The binder covers a mostly β-strand surface of CsgH, a curli-like amyloid fiber formation chaperone from Rhodocyclales. This surface offers exposed backbone, a few hydrophobic side chains and several arginines.

Target sequence: MKSVGDYSMYVPWWGYALIMLLAGVGDAMAASSGVRVWAEVTRDGNRWTVAPHVAADAGRVLRYEMSTSKEGPSGRSSTRQGGRVVTQGDAARPLATVQIELGGHDHCKVAVRVLDGDVPVGDLSLQLPD

Starting minibinder, 91 residues: MYRLRIKKNKKGELKVKIEKDKKEKEGKKIKKAKFYIEYFIDEEKKTAKLIVKAEYEVEDKNGEITTGTFDFEVVINSEDADDTEYNFEIN

The two are predicted to dock like this:
Amino acid sequence: MKSVGDYSMYVPWWGYALIMLLAGVGDAMAASSGVRVWAEVTRDGNRWTVAPHVAADAGRVLRYEMSTSKEGPSGRSSTRQGGRVVTQGDAARPLATVQIELGGHDHCKVAVRVLDGDVPVGDLSLQLPD
Amino acid sequence: MYRLRIKKNKKGELKVKIEKDKKEKEGKKIKKAKFYIEYFIDEEKKTAKLIVKAEYEVEDKNGEITTGTFDFEVVINSEDADDTEYNFEIN
Repeated sequence: MKSVGDYSMYVPWWGYALIMLLAGVGDAMAASSGVRVWAEVTRDGNRWTVAPHVAADAGRVLRYEMSTSKEGPSGRSSTRQGGRVVTQGDAARPLATVQIELGGHDHCKVAVRVLDGDVPVGDLSLQLPD
Repeated sequence: MYRLRIKKNKKGELKVKIEKDKKEKEGKKIKKAKFYIEYFIDEEKKTAKLIVKAEYEVEDKNGEITTGTFDFEVVINSEDADDTEYNFEIN
């Protein structure tokens, strides 16, 4: 499970011990890339924190795209951000930290794509509450 | 429905655009909205932070009014913080 890369696993909300990738056709290709993507998820009352991370061999320049959407009784919202990171080998790099308030009937989706140039090398999708 | 867009122009200035397109039609509508927006870039740490808070009134199909809120914060890490775009939309 280590350097071969993980694929097609449901991401548990505490996640580290099982590095997991999104299920789907693209996951098999991402697992062979040496890029690992996961998220740390925590909750304090109705406030959820999602922090995607990436790890790969040191010195790789990767691009990422992250979207967050929320739907609920009073409407919907979404954001999209992107950036560029240089990997640091054995040390995980946080890509972002998102904090969002979710009421009792709200649902949130967070998705991350990681690219090397134009080539997808990792992704992540999760829904809250889980 | 409100749409919030935050983008950095060529001069490095932050531009915030709030649009009200149309009301929610599925038996509920958002009437009055008040936004608090904070956005800054930390060039030393290579981070960008966006905070959006909103308070609004929701009218249901029976004409009853309640308040709704939205509270969102994101911090991203990027070697090119100036190239970061934020698009934010509340329905």

Two binder strands, joined by a loop, pair with the target's backbone around T97–E101 and R76–R80. All structures and binding effects here are computed, and none has been tested experimentally. Each candidate is compared with the parent sequence, the best design so far.

The first candidate combines K28V, Y86L and I90N. Binder Y86 rests on target Q81, while K28 grazes target P73 and I90 grazes target R76 and S77. Is it worth synthesizing for tighter binding?

Result: No, predicted binding is far worse. No reliable bound arrangement emerges, so contacts cannot tell us which edit is responsible.

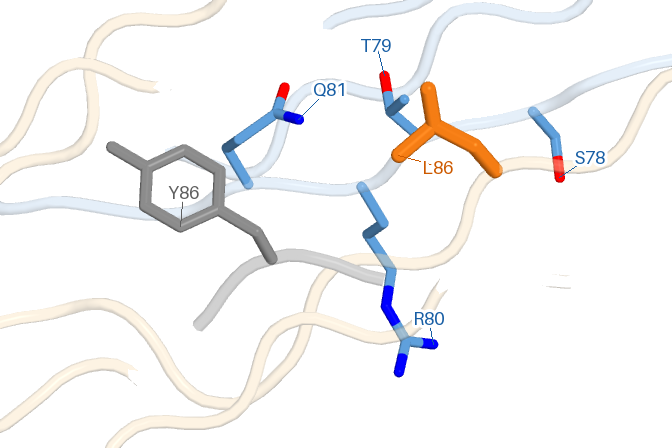
Y86L overlaid on the earlier pose, with the old side chain gray, the new one orange and target S78, T79, R80 and Q81 blue. In every panel, a dashed line is a polar contact in that particular model; a bond that most other predictions lack is treated as absent in the text.

Binder V74 touches target V98, S78 contacts target G83 and R84, and Y86 meets target Q81. Does a candidate with V74L, S78A and Y86V lose affinity?

Result: No, predicted affinity is about the same, and the parent sequence stays. L74 now meets target Q81 and V86 meets target T79, while A78 has no lasting contact. The new packing may offset what is lost.

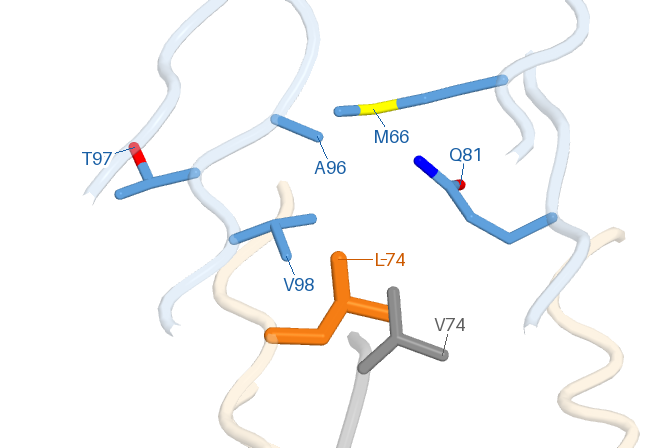
V74L near target M66, Q81 and V98.

Binder E73, E79 and E89 pair through their backbones with target Q99, R84 and S78, respectively. What is the verdict on E73R, E79L and E89K: tighter, looser or the same?

Result: Looser, by prediction. The binder shifts and L79 disengages. R73 sits near target R47 and K89 near target R76, so repulsion between positive charges plausibly contributes.

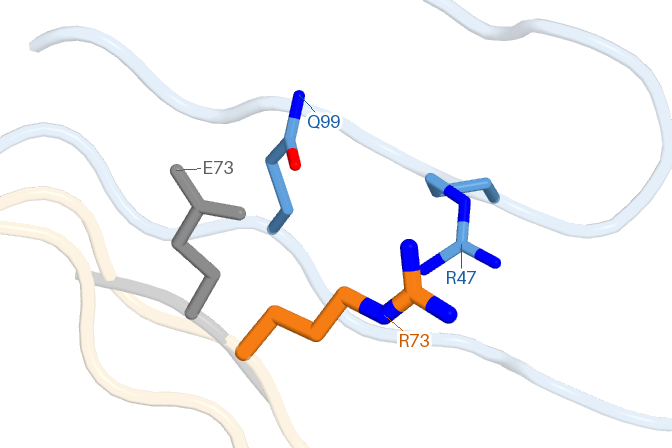
E73R near target R47 and Q99.

Next come G68K, F70L and V75T. Binder G68 has no stable contact, F70 lies against target K70 and S77, and V75 pairs with target T97. Are these edits likely to hurt?

Result: No, they are predicted to help, and all three enter the parent sequence. K68 hydrogen-bonds to the backbone of target P73 and lies along S74 and G75. L70 keeps target S77, T75 keeps target T97, and binder T69 gains hydrogen bonds to target K70 and S74. Better anchoring of this strand may explain the gain, though no single edit can be credited.

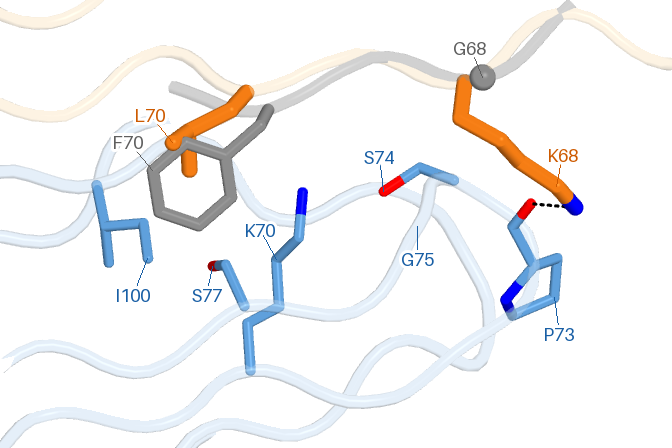
F70L and G68K near target K70, P73, S74, G75 and S77, with the old binder overlaid on the new pose.

In the binder's loop, S78 touches target G83 and hydrogen-bonds to the backbone of target R84. Is S78T worth making for a tighter binder?

Result: No, it is expected to bind worse. T78 holds neither contact, and the binder shifts. Threonine's extra methyl group may fit this turn poorly.

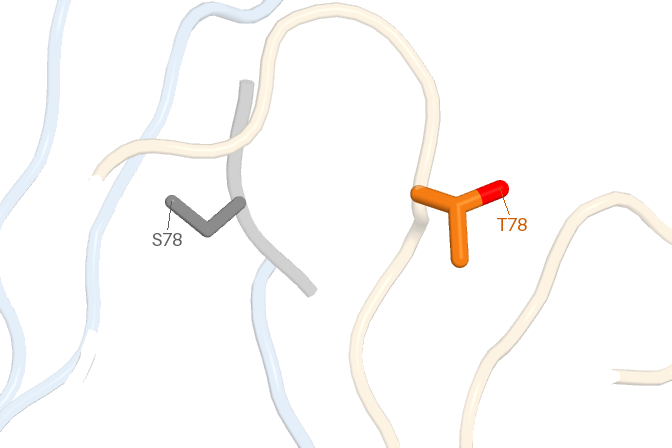
S78T, with the old binder overlaid on the new pose.

Neighboring binder residue N77 hydrogen-bonds with target Y64, P94 and L95. Does N77Q cost affinity?

Result: Yes, the predicted loss is large. Q77 only brushes target R93 and P94, and binder S78 loses its contacts too. One extra methylene probably carries the amide beyond its best hydrogen-bonding position.

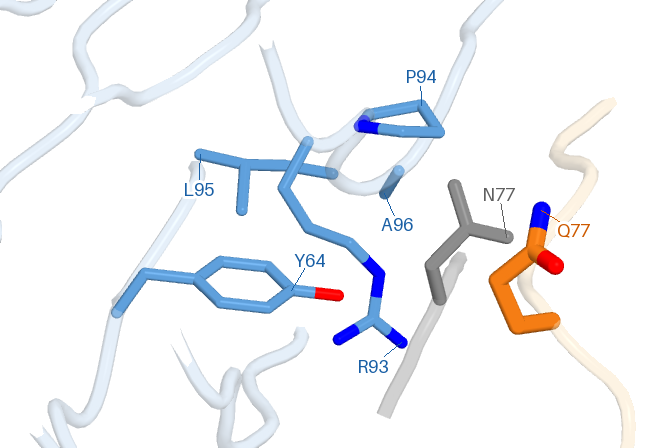
N77Q near target Y64, R93, P94 and L95.

Binder T69 uses its backbone to hydrogen-bond with target K70 and S74. Is binding tighter, looser or unchanged with T69D?

Result: Far looser in the model, with no dependable pose to inspect. Aspartate favors strands less than threonine does, which could undermine the backbone pairing.

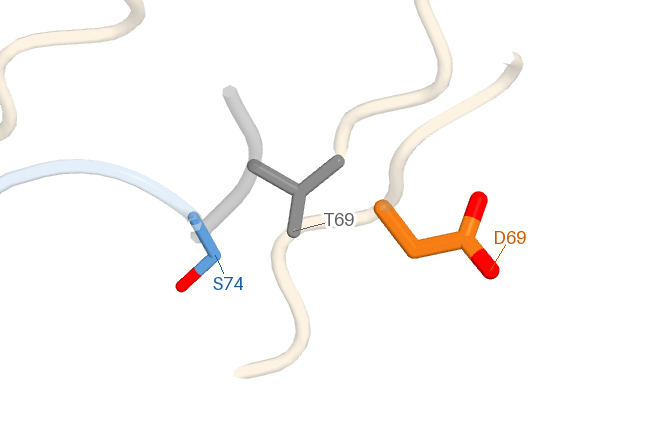
T69D near target S74.

Binder G12 and L14 skim target G5, while E79 pairs with target R84 and rests against R84 and V86. Would G12A, L14I and E79F harm the interaction?

Result: Yes, severe harm is predicted. None of the new residues keeps a steady contact, and the binder moves. Removing an acid beside target R84 is a plausible cause, but the edits cannot be separated.

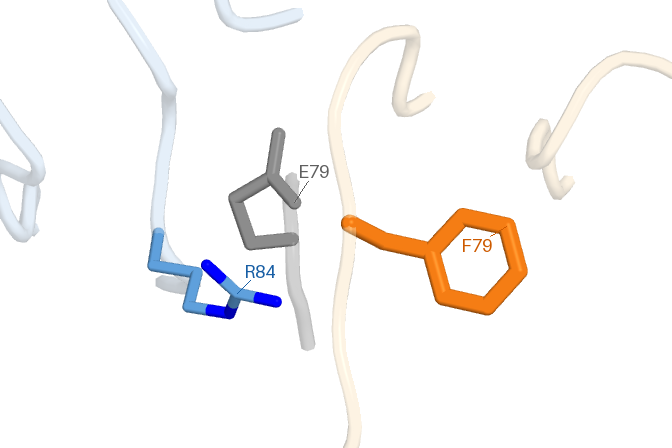
E79F near target R84, with the old binder overlaid on the new pose.

On the strand after the loop, binder E85 lightly touches target R80 and Q81. Does E85L merit synthesis?

Result: No, modeled binding is much weaker. L85 still grazes target R80, but the pose shifts and binder T69, L70 and F72 lose contacts. The faint local contacts explain little, though attraction between glutamate and arginine may help position the strand.

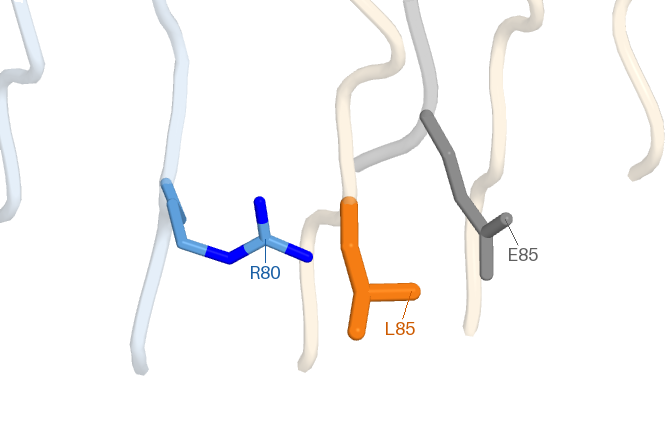
E85L near target R80, with the old binder overlaid on the new pose.

Binder K8 brushes target D6, E79 engages target R84 and V86, and E85 lies near target R80. Do K8Y, E79Y and E85V give up affinity?

Result: Yes, predicted affinity falls sharply. V85 pairs with the backbone of target R80, but neither tyrosine finds a stable partner, and binder T69 loses its hydrogen bonds. Again, taking acids away from an arginine-rich surface may be costly.

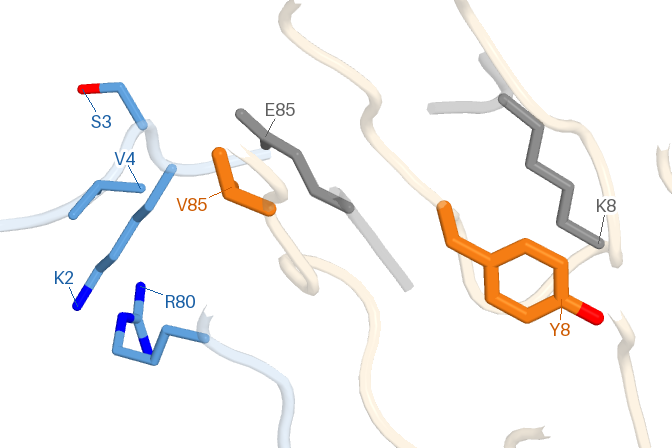
E85V and K8Y with target K2, S3, V4 and R80, the old binder overlaid on the new pose.

At the end of a binder strand, I76 makes only glancing contact with target Y64, Q81, G82, L95 and A96. Does I76D make binding tighter, looser or the same?

Result: Tighter, the model predicts, and I76D joins the parent sequence. D76 hydrogen-bonds to target Y64. As the binder shifts, T75 gains hydrogen bonds to target Q81 and T97, while K68 lets go of target P73–G75. A short polar group able to accept tyrosine's hydrogen bond seems more useful here than a loosely packed hydrocarbon.

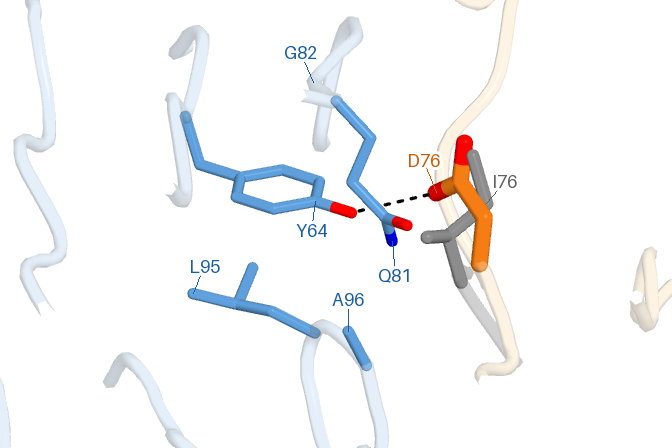
I76D near target Y64, Q81, G82, L95 and A96.

In this parent sequence, F72 nestles against target T79, V98 and I100, S78 touches target Y64 and G83, and N87 pairs with target S78. Are the binder edits F72M, S78T and N87F likely to do damage?

Result: Yes, predicted binding suffers greatly. M72 trades target V98 for T68, F87 keeps its backbone pairing, and T78 disengages. Given its earlier showing alone, S78T is a likely contributor.

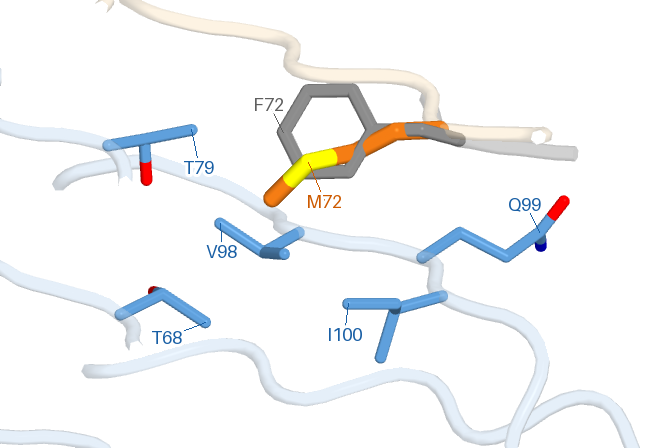
F72M near target T68, T79, V98 and I100.

Binder K17 has no regular contact, N77 hydrogen-bonds with target R93, P94 and L95, and S78 rests on target Y64 and G83. Is a candidate with K17E, N77M and S78T worth ordering?

Result: No, it is expected to bind far worse. M77 leans on target Q81 and A96 without those hydrogen bonds, and T78 makes only faint contact. Disruption of the loop is the likeliest explanation.

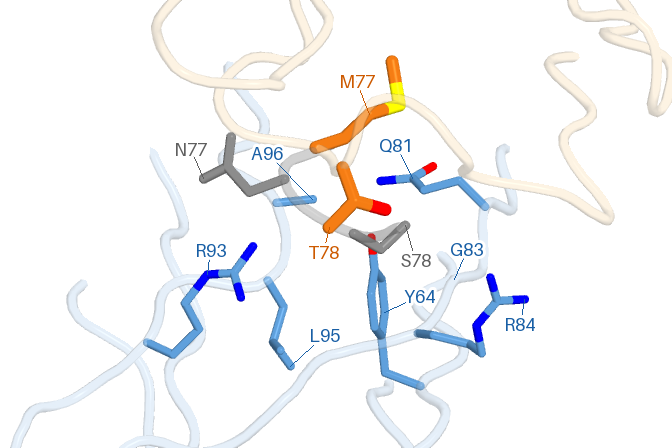
N77M and S78T near target Y64, Q81, G83, R93 and A96.

Binder F72 covers target T79, V98 and I100, D82 forms a salt bridge with target R63, and Y86 touches target T79 and hydrogen-bonds to Q81. Is affinity lost with F72M, D82E and Y86V?

Result: Yes, computed affinity drops. M72 still packs and E82 keeps the salt bridge, but V86 scarcely reaches the target. Since Y86V appeared in a neutral combination earlier, any cost it carries probably depends on the pose or the accompanying edits.

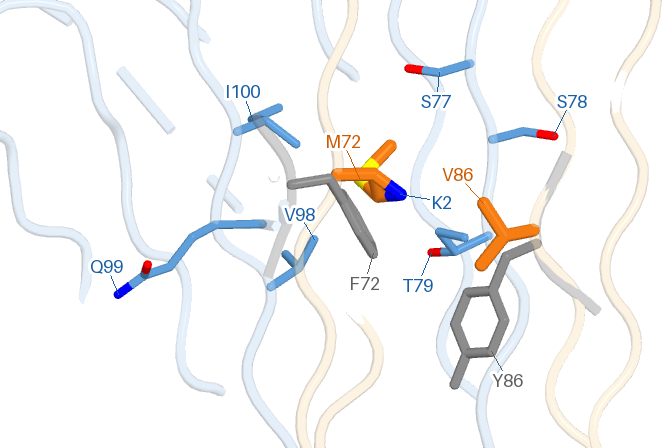
F72M and Y86V near target S77, S78, T79, V98 and I100.

Binder T47 grazes target R93, E73 pairs with and rests on target Q99, and D80 forms a salt bridge with target R84. Where do T47W, E73A and D80Q leave binding: tighter, looser or the same?

Result: About the same in the model, so the edits are not kept. W47 makes no stable contact, A73 retains the backbone pairing, and Q80 pairs with the backbone of target R84. A new salt bridge from binder E79 to target R93 may compensate for the lost one.

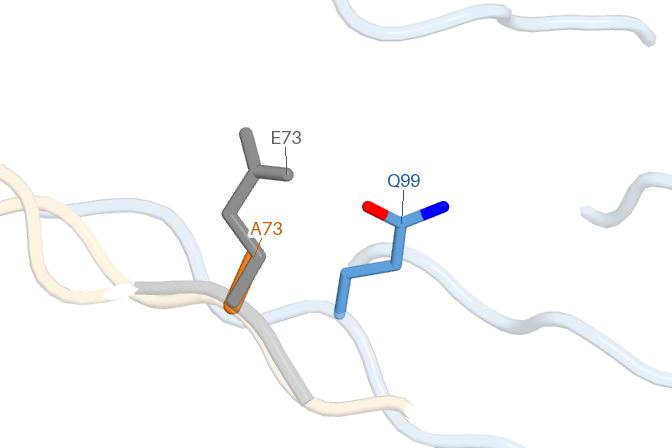
E73A near target Q99, with the old binder overlaid on the new pose.

With D76 in place, binder S78 sits against target Y64 and G83. Would S78T alone hurt in this setting?

Result: Yes, the predicted penalty is large. T78 loses its hold, and hydrogen bonds from binder K45 and K46 to target R93, and from T75 to target Q81, disappear. Alanine was tolerated here in combination, which suggests the trouble lies in threonine's branched shape.

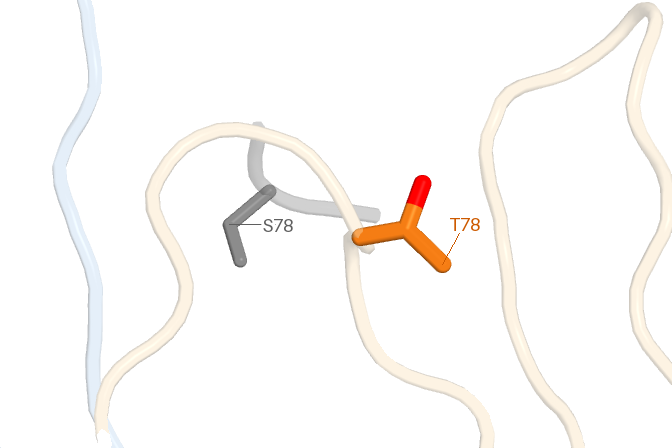
S78T, with the old binder superimposed on the new pose.

The best design carries G68K, F70L, V75T and I76D, and is predicted to bind far better than the starting one.

Final sequence: MYRLRIKKNKKGELKVKIEKDKKEKEGKKIKKAKFYIEYFIDEEKKTAKLIVKAEYEVEDKNGEITTKTLDFEVTDNSEDADDTEYNFEIN

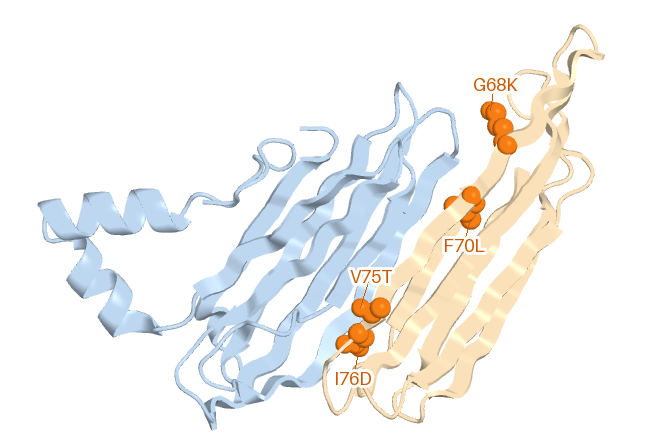
The final complex, with the target pale blue, the binder pale orange and side chains that differ from the start as orange spheres.

For this target, the predictions favor two strands that pair with its backbone, joined by a closely fitted polar loop. Binder F72 and V74 supply hydrophobic packing around target V98, T75 hydrogen-bonds to target T97, and Y86 reaches target T79 and Q81. Single edits give the clearest preferences: threonine at binder position 69, aspartate at 76 facing target Y64, asparagine at 77, a small serine at 78 and glutamate at 85. In the final model, the binder's acids meet target arginines: D71 with R47, E79 and D80 with R84, D82 with R63, and E85 with R80. Positions 73 and 80 appear more forgiving, having accepted neutral residues in one combination.

The predictions argue against aspartate at binder position 69, longer side chains at 77, threonine at 78 and hydrophobic residues at 85. On the weaker evidence of combined edits, they also discourage bulky hydrophobic residues at 79 and positive charges beside the target's arginines.